Designing a minibinder for ribonuclease VapC

An arginine juts from a short helix of the bacterial ribonuclease VapC, beside a stretch of leucines and phenylalanines. This surface is the site for an 89-residue helical minibinder.

Target sequence: MICLDTNVLIEILKNNRETLNKLQQLNVGFAISSISAMELLYGARDKKELIKLQAFLEKFKLIHLDQTSSERSLELIAGFAKSHALDIPDALIAATCLEHALPLFTYNLKDFRFIPGLVII

Starting binder: NGGGKKYSLKFVRFIFDLLADMFDDEAPVEIVEEAIEEALEESGEEDEEEAEISEEAYEEIMDLMDKYLASKKEFFENLDRLLRRRRRR

Folding the sequences together gives this model.
């Protein structure tokens, strides 16, 4: 099981062959954080786009934000927001992955690689 | 001939199921379904979960999906912009 960052989900939506080939080679189940789900849904411009994105998102295992992930994200922000410009969405995504022991697949390696214990694909 | 790259038809089906709701109407869905069924027949396997298909069959199916997603290009570009804006301060 791996967690897909928002930018990977967008490349899947685009039918990006490089992204899809990578996912096939990994040959595992795919999860998403509720933060990535919200980022996609927020990007919908009308109800037709929203419904289509909801249907797309239902195909992944949704990892809900919980108390432990919330507490971990506070620690990450306190530790890295001023030193590494870690922002709130990325802190919540990383905390979700850490608390569920999931590797993260992302195209924004520089935004995550400084986080201790986070396995990045 | 670039060699014998093989693609899992089970994975192709998974991607099709993910993206089919993005297509503009039901006719493109049926056309992609027929292409998947043809690729299964050409593979010589009876079980889709076990079938591996050629790079050529894979690219044909993916090109059909690109064709039927073409009307969504602006939508995807706007999603990219929204994410990039939020990451800049």

All structures and binding effects here come from computation, not from measurement. Each candidate is compared with the parent sequence, the best binder so far. Edits are always to the binder, whose first and third helices face the target.

Binder D21 touches target A55 and makes a backbone hydrogen bond to K52, while binder D63 pairs with target R17. Might the D21P, D63S variant be expected to bind more poorly? No; it should bind better, and it becomes the parent sequence. The proline stays against A55 and the serine only grazes R17. Binder D25 gains salt bridges to target K48 and K52, which may help, but neither edit can be credited alone.

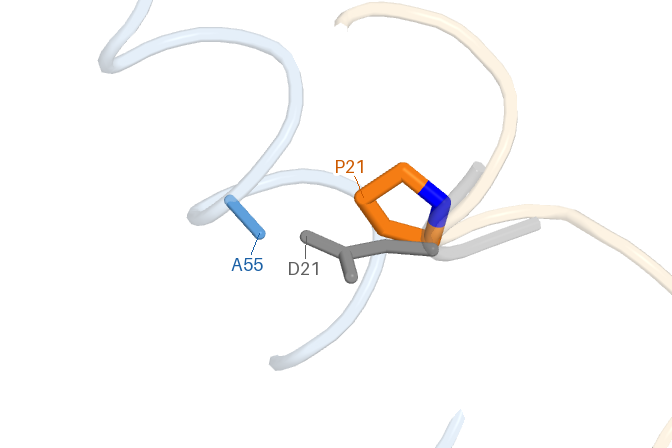
D21P beside target A55, with the old side chain gray, the new one orange and target residues blue. In every panel, a dashed line is a polar contact in that particular model; the text goes by what most predictions agree on, which may be fewer bonds.

Binder E77 brushes target K14, and binder L79 rests on target G43. Does E77Y with L79W improve predicted binding? No, it makes it worse. The tyrosine lies against K14, and the tryptophan adds target I10 and L40. The larger ring may crowd its site despite these extra contacts.

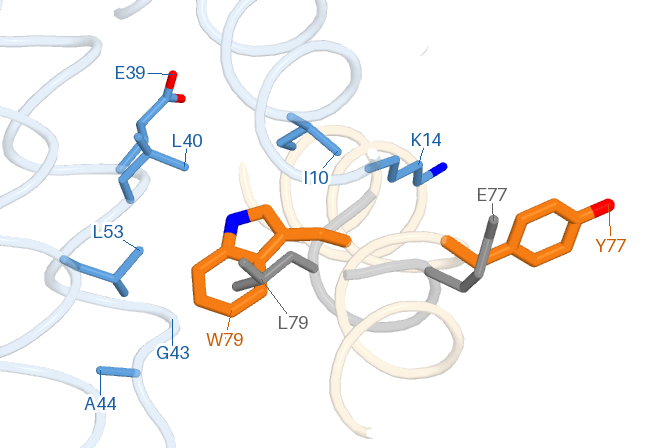
L79W and E77Y near target I10, K14, L40 and G43.

Suppose someone swaps in F76R, replacing a ring that lies over target L13 and K14. Would that be an upgrade? No, the prediction is a downgrade. The arginine gives up the L13 contact and puts positive charge beside K14, probably a double penalty.

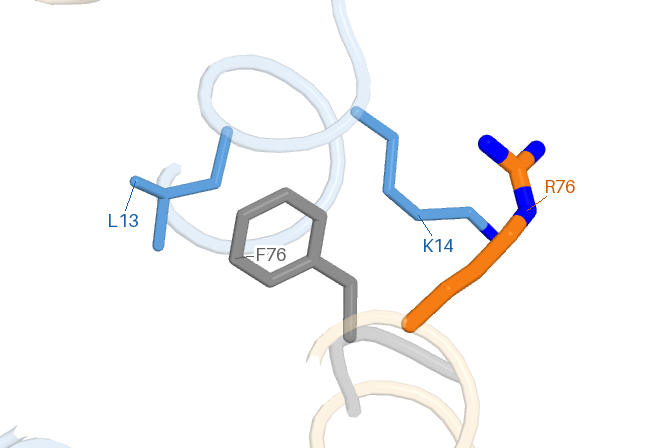
F76R with target L13 and K14.

Binder Y7, in a loop, skims target N21 and Q24. Does Y7T improve, impair or maintain binding? It likely maintains it, so the parent sequence stays. Threonine settles against Q24, and the ring seems dispensable.

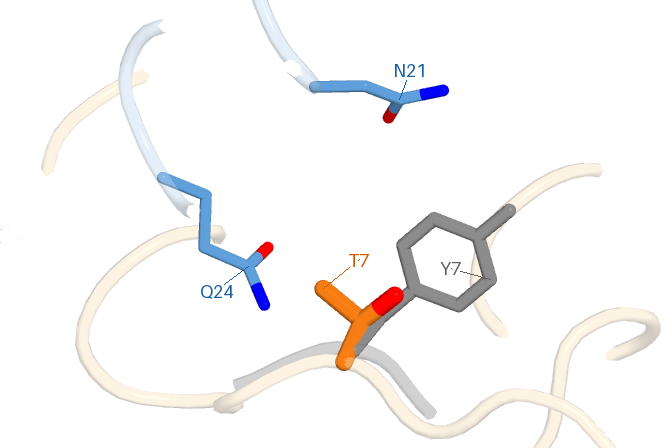
Y7T with target N21 and Q24.

Might E77Q, which neutralizes the glutamate at the edge of target K14, be expected to bind more poorly? No; binding should be similar. The glutamine finds no lasting contact, but there was apparently little to lose.

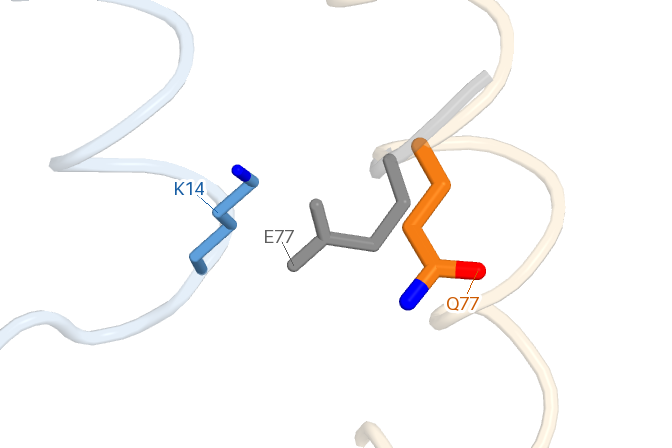
E77Q with target K14.

Binder R87 forms salt bridges with target D5, E39 and D90 and a hydrogen bond to T6. Binder Y7 skims target N21 and Q24, and binder L79 touches target G43. Do Y7N, L79W and R87F together improve predicted binding? No, they make it worse. The asparagine hardly reaches Q24, the phenylalanine trades the charge pairs for contact with target N7, and the tryptophan spreads over target I10, E39 and L40. Tryptophan is again a suspect, though not isolated.

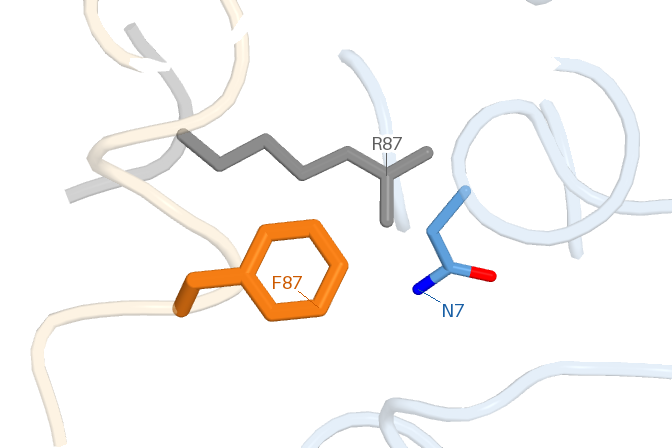
R87F near target N7, with the old binder overlaid on the new pose.

Suppose E59I and R87N replace the binder's partners for target R17 and for the acidic D5, E39 and D90 cluster. Would that be an upgrade? No, a downgrade is expected. Both new side chains make only glancing contacts. Losing salt bridges at both places is a plausible cause, with each edit's share unknown.

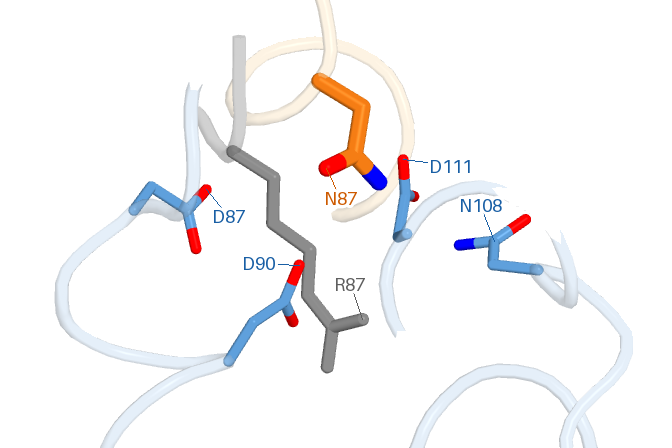
R87N near target D87, D90, N108 and D111, with the old binder overlaid on the new pose.

Binder F11 nestles among target L20, L23 and Q24, while binder M65 and E77 graze target N15 and K14. Does combining F11K, M65V and E77Q improve, impair or maintain binding? It likely impairs it severely. The lysine leaves the leucines to hydrogen-bond with target N21, and binder S8 loses its backbone bond to Q24. Since E77Q was neutral alone and the valine still grazes N15, the lost ring is the likeliest cause.

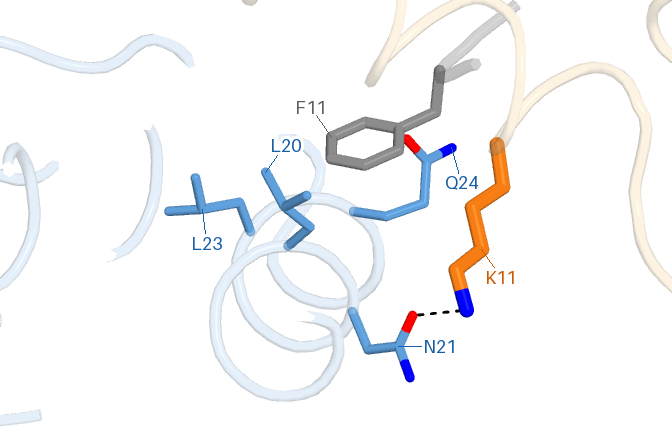
F11K with target L20, N21, L23 and Q24.

Binder L82 has no steady target contact. Might the L82R variant be expected to bind more poorly? No; it should bind better, and it is the new parent sequence. The arginine reaches target G43, while binder N78 and L79 gain contact with target R45 and L53. No new salt bridge appears, so the benefit may come from a closer fit of the third helix.

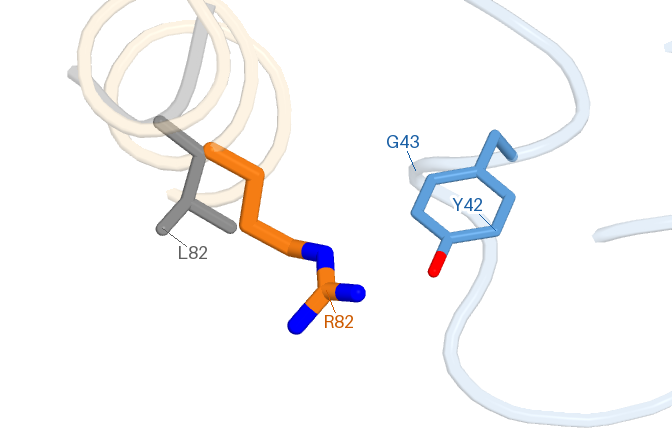
L82R with target Y42 and G43.

Does F11L, a smaller hydrophobic residue in place of the ring against target L20, L23 and Q24, improve predicted binding? No, it makes it far worse. Leucine touches target N21 and Q24 but misses both leucines, and binder S8 again loses its bond. Hydrophobicity alone seems insufficient without the ring's size and shape.

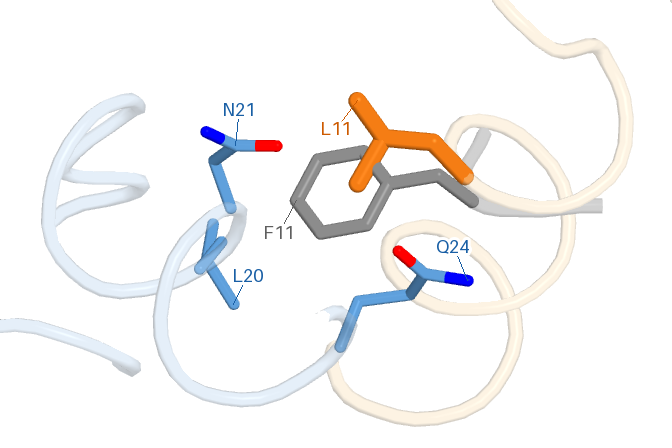
F11L near target L20, N21 and Q24, with the old binder overlaid on the new pose.

Binder K10 has no regular partner, L18 touches target F56, K59 and F60, and binder N78 rests on target R45. Suppose someone swaps in K10R, L18A and N78R. Would that be an upgrade? Yes, a predicted upgrade, and all three edits enter the parent sequence. Binder R10 stays free, and R78 pairs with target E49 despite the nearby positive R45. The alanine keeps F56 and K59, while binder F14 gains K59 and F60 and binder F11 gains target F30. The smaller residue may let the rings settle, or the salt bridge may be what helps.

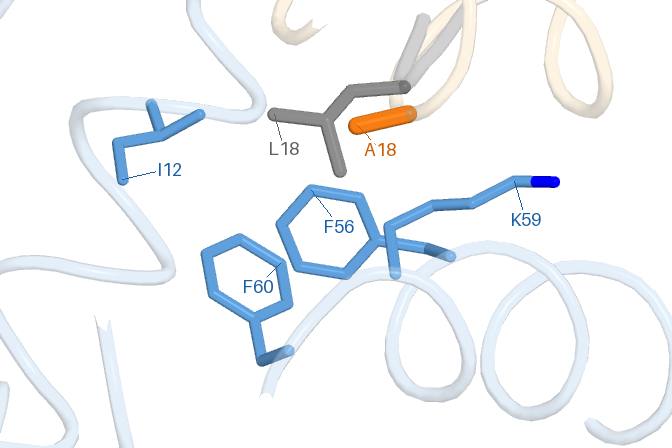
L18A with target I12, F56, K59 and F60.

Binder E59 pairs with target R17, and binder L79 now touches target G43 and L53. Does E59K with L79Y improve, impair or maintain binding? It likely impairs it. The lysine loses R17. The tyrosine gives up L53, reaching target I10 and hydrogen-bonding to the backbone of L40 and A44. Either lost charge pairing or excess bulk would fit the earlier candidates.

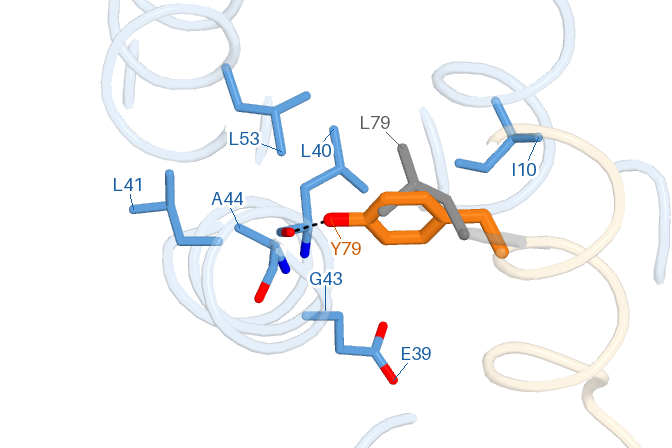
L79Y with target I10, L40, G43, A44 and L53.

Binder P21 contacts target K52 and A55, and binder F75 covers target E49 and L53. Might the P21D, F75M variant be expected to bind more poorly? No; binding should be similar, and the parent sequence stays. Both replacements keep the same partners, suggesting that neither the proline nor this ring is essential.

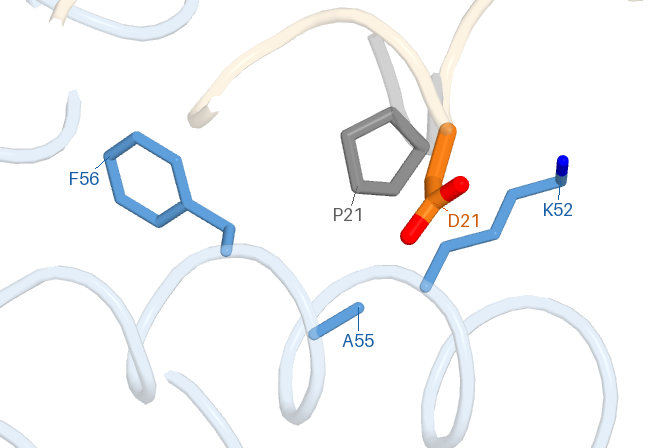
P21D with target K52, A55 and F56.

Binder R10 makes no lasting target contact. Does R10P improve predicted binding? No, it is roughly neutral. Proline finds no partner either, so the arginine probably contributed little to the earlier gain.

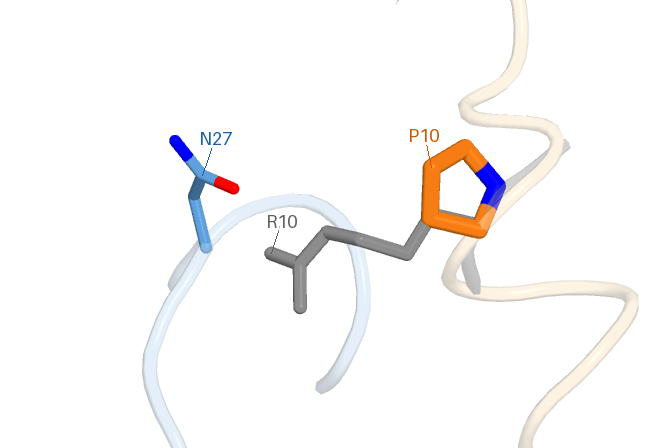
R10P with target N27.

Binder E56 is free of the target, E77 now pairs with target K14, and binder D80 shares that lysine while lying near target I10 and E11. Would swapping in E56A, E77D and D80E be an upgrade? No, the prediction is more of a wash. The alanine stays free and both acids keep their partners, so their charge seems to matter more than their length.

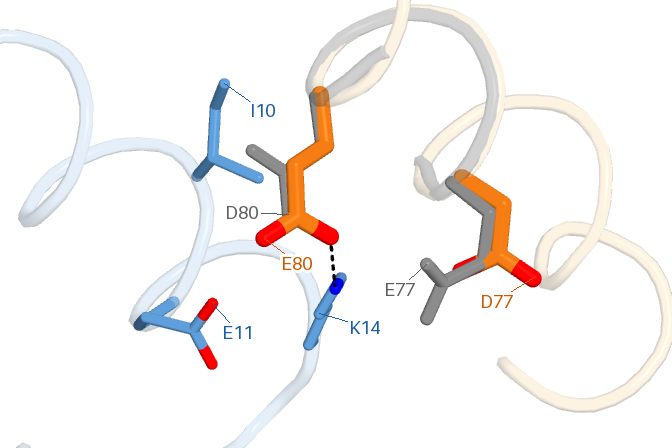
D80E and E77D with target I10, E11 and K14.

Binder Y58 hydrogen-bonds to target N21, and binder R87 bridges target D5, E39 and D90. Does Y58N with R87A improve, impair or maintain binding? It likely maintains it. Both positions lose their contacts, while binder R89 gains a salt bridge to target D87 that may compensate. The earlier setbacks involving position 87 may therefore owe more to the accompanying edits.

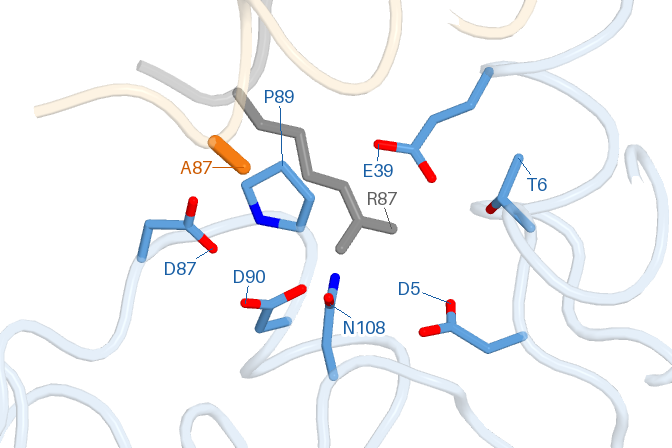
R87A with target D5, E39, D87 and D90.

Binder L19 lies against target L13, N15 and F56, and binder M22 against target L13, K52 and L53. Might the L19P, M22I variant be expected to bind more poorly? Yes, much poorer binding is expected. The proline retains only faint contact, and the isoleucine misses L53. Proline may also distort the helix here, though the two edits cannot be separated.

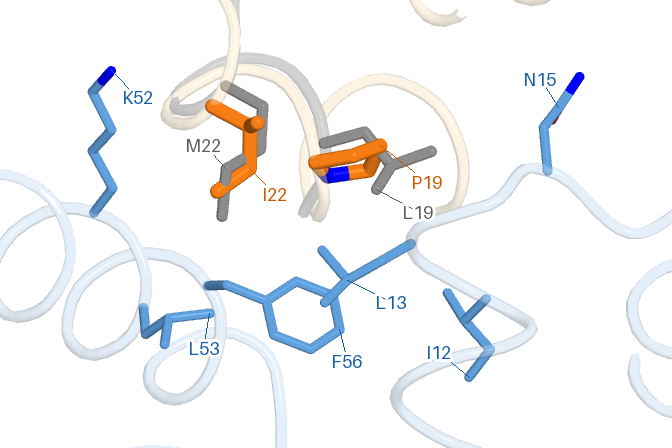
M22I and L19P with target L13, N15, K52, L53 and F56.

Binder I15 sits against target L20. Does I15R improve predicted binding? No, it makes it far worse. The arginine keeps L20 and hydrogen-bonds to target N15 and the I12 backbone, but binder L19, M22 and M62 each lose contact nearby. Those bonds probably cannot repay forcing a long, charged side chain into a hydrophobic seam.

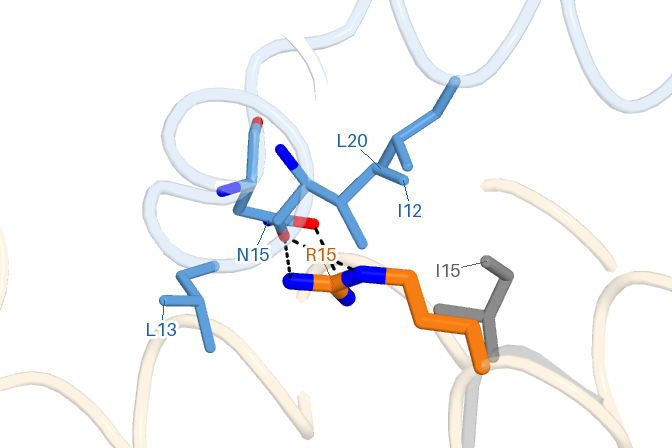
I15R with target I12, L13, N15 and L20.

Suppose someone swaps in D17E, lengthening an acid that just grazes target K59. Would that be an upgrade? No, it is expected to be a wash. Glutamate does form a salt bridge with K59, but such a pair may be worth little if water competes for both charges.

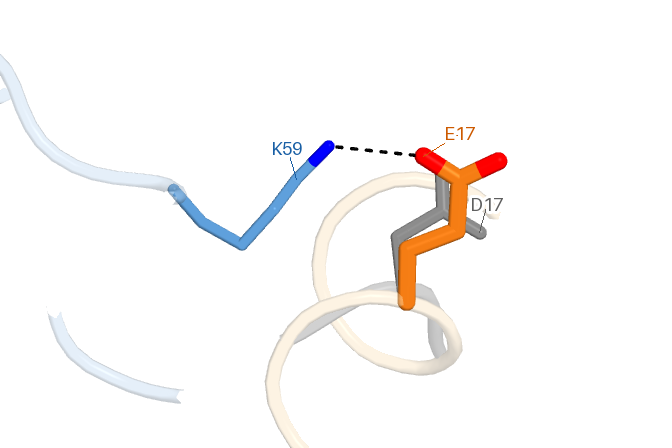
D17E with target K59.

The best design carries K10R, L18A, D21P, D63S, N78R and L82R, and is predicted to bind far better than the start, with a confidently modelled interface.

Final binder: NGGGKKYSLRFVRFIFDALAPMFDDEAPVEIVEEAIEEALEESGEEDEEEAEISEEAYEEIMSLMDKYLASKKEFFERLDRRLRRRRRR

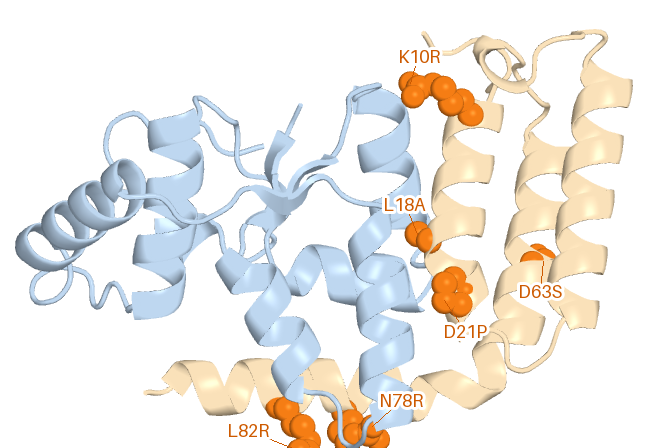
The final complex, with the target pale blue, the binder pale orange and side chains that differ from the start as orange spheres.

The predictions favor a closely fitted hydrophobic core. On the binder's first helix, that means phenylalanine at 11 against target L20, L23 and F30, and isoleucine at 15 against L20. Binder L19 and M22, tested only together, are best kept over target L13, F56 and L53, and a small residue at 18 suits the spot beside binder F14. On the third helix, the models favor phenylalanine at 76 over target L13 and K14, and leucine at 79, where every candidate with a larger ring fares worse.

Around that core, the predictions favor arginine at binder position 82, although its G43 contact does not persist in the final model. With less certainty, they favor arginine at 78 for target E49 and an acid at 59 for target R17. Acids at 77 and 80 suit target K14 at either length, while binder positions 7, 10, 17, 21, 58, 75 and 87 accept some substitutions. The edits to avoid are positive charges at 11, 15 or 76, a smaller side chain at 11, and probably proline at 19 or extra bulk at 79.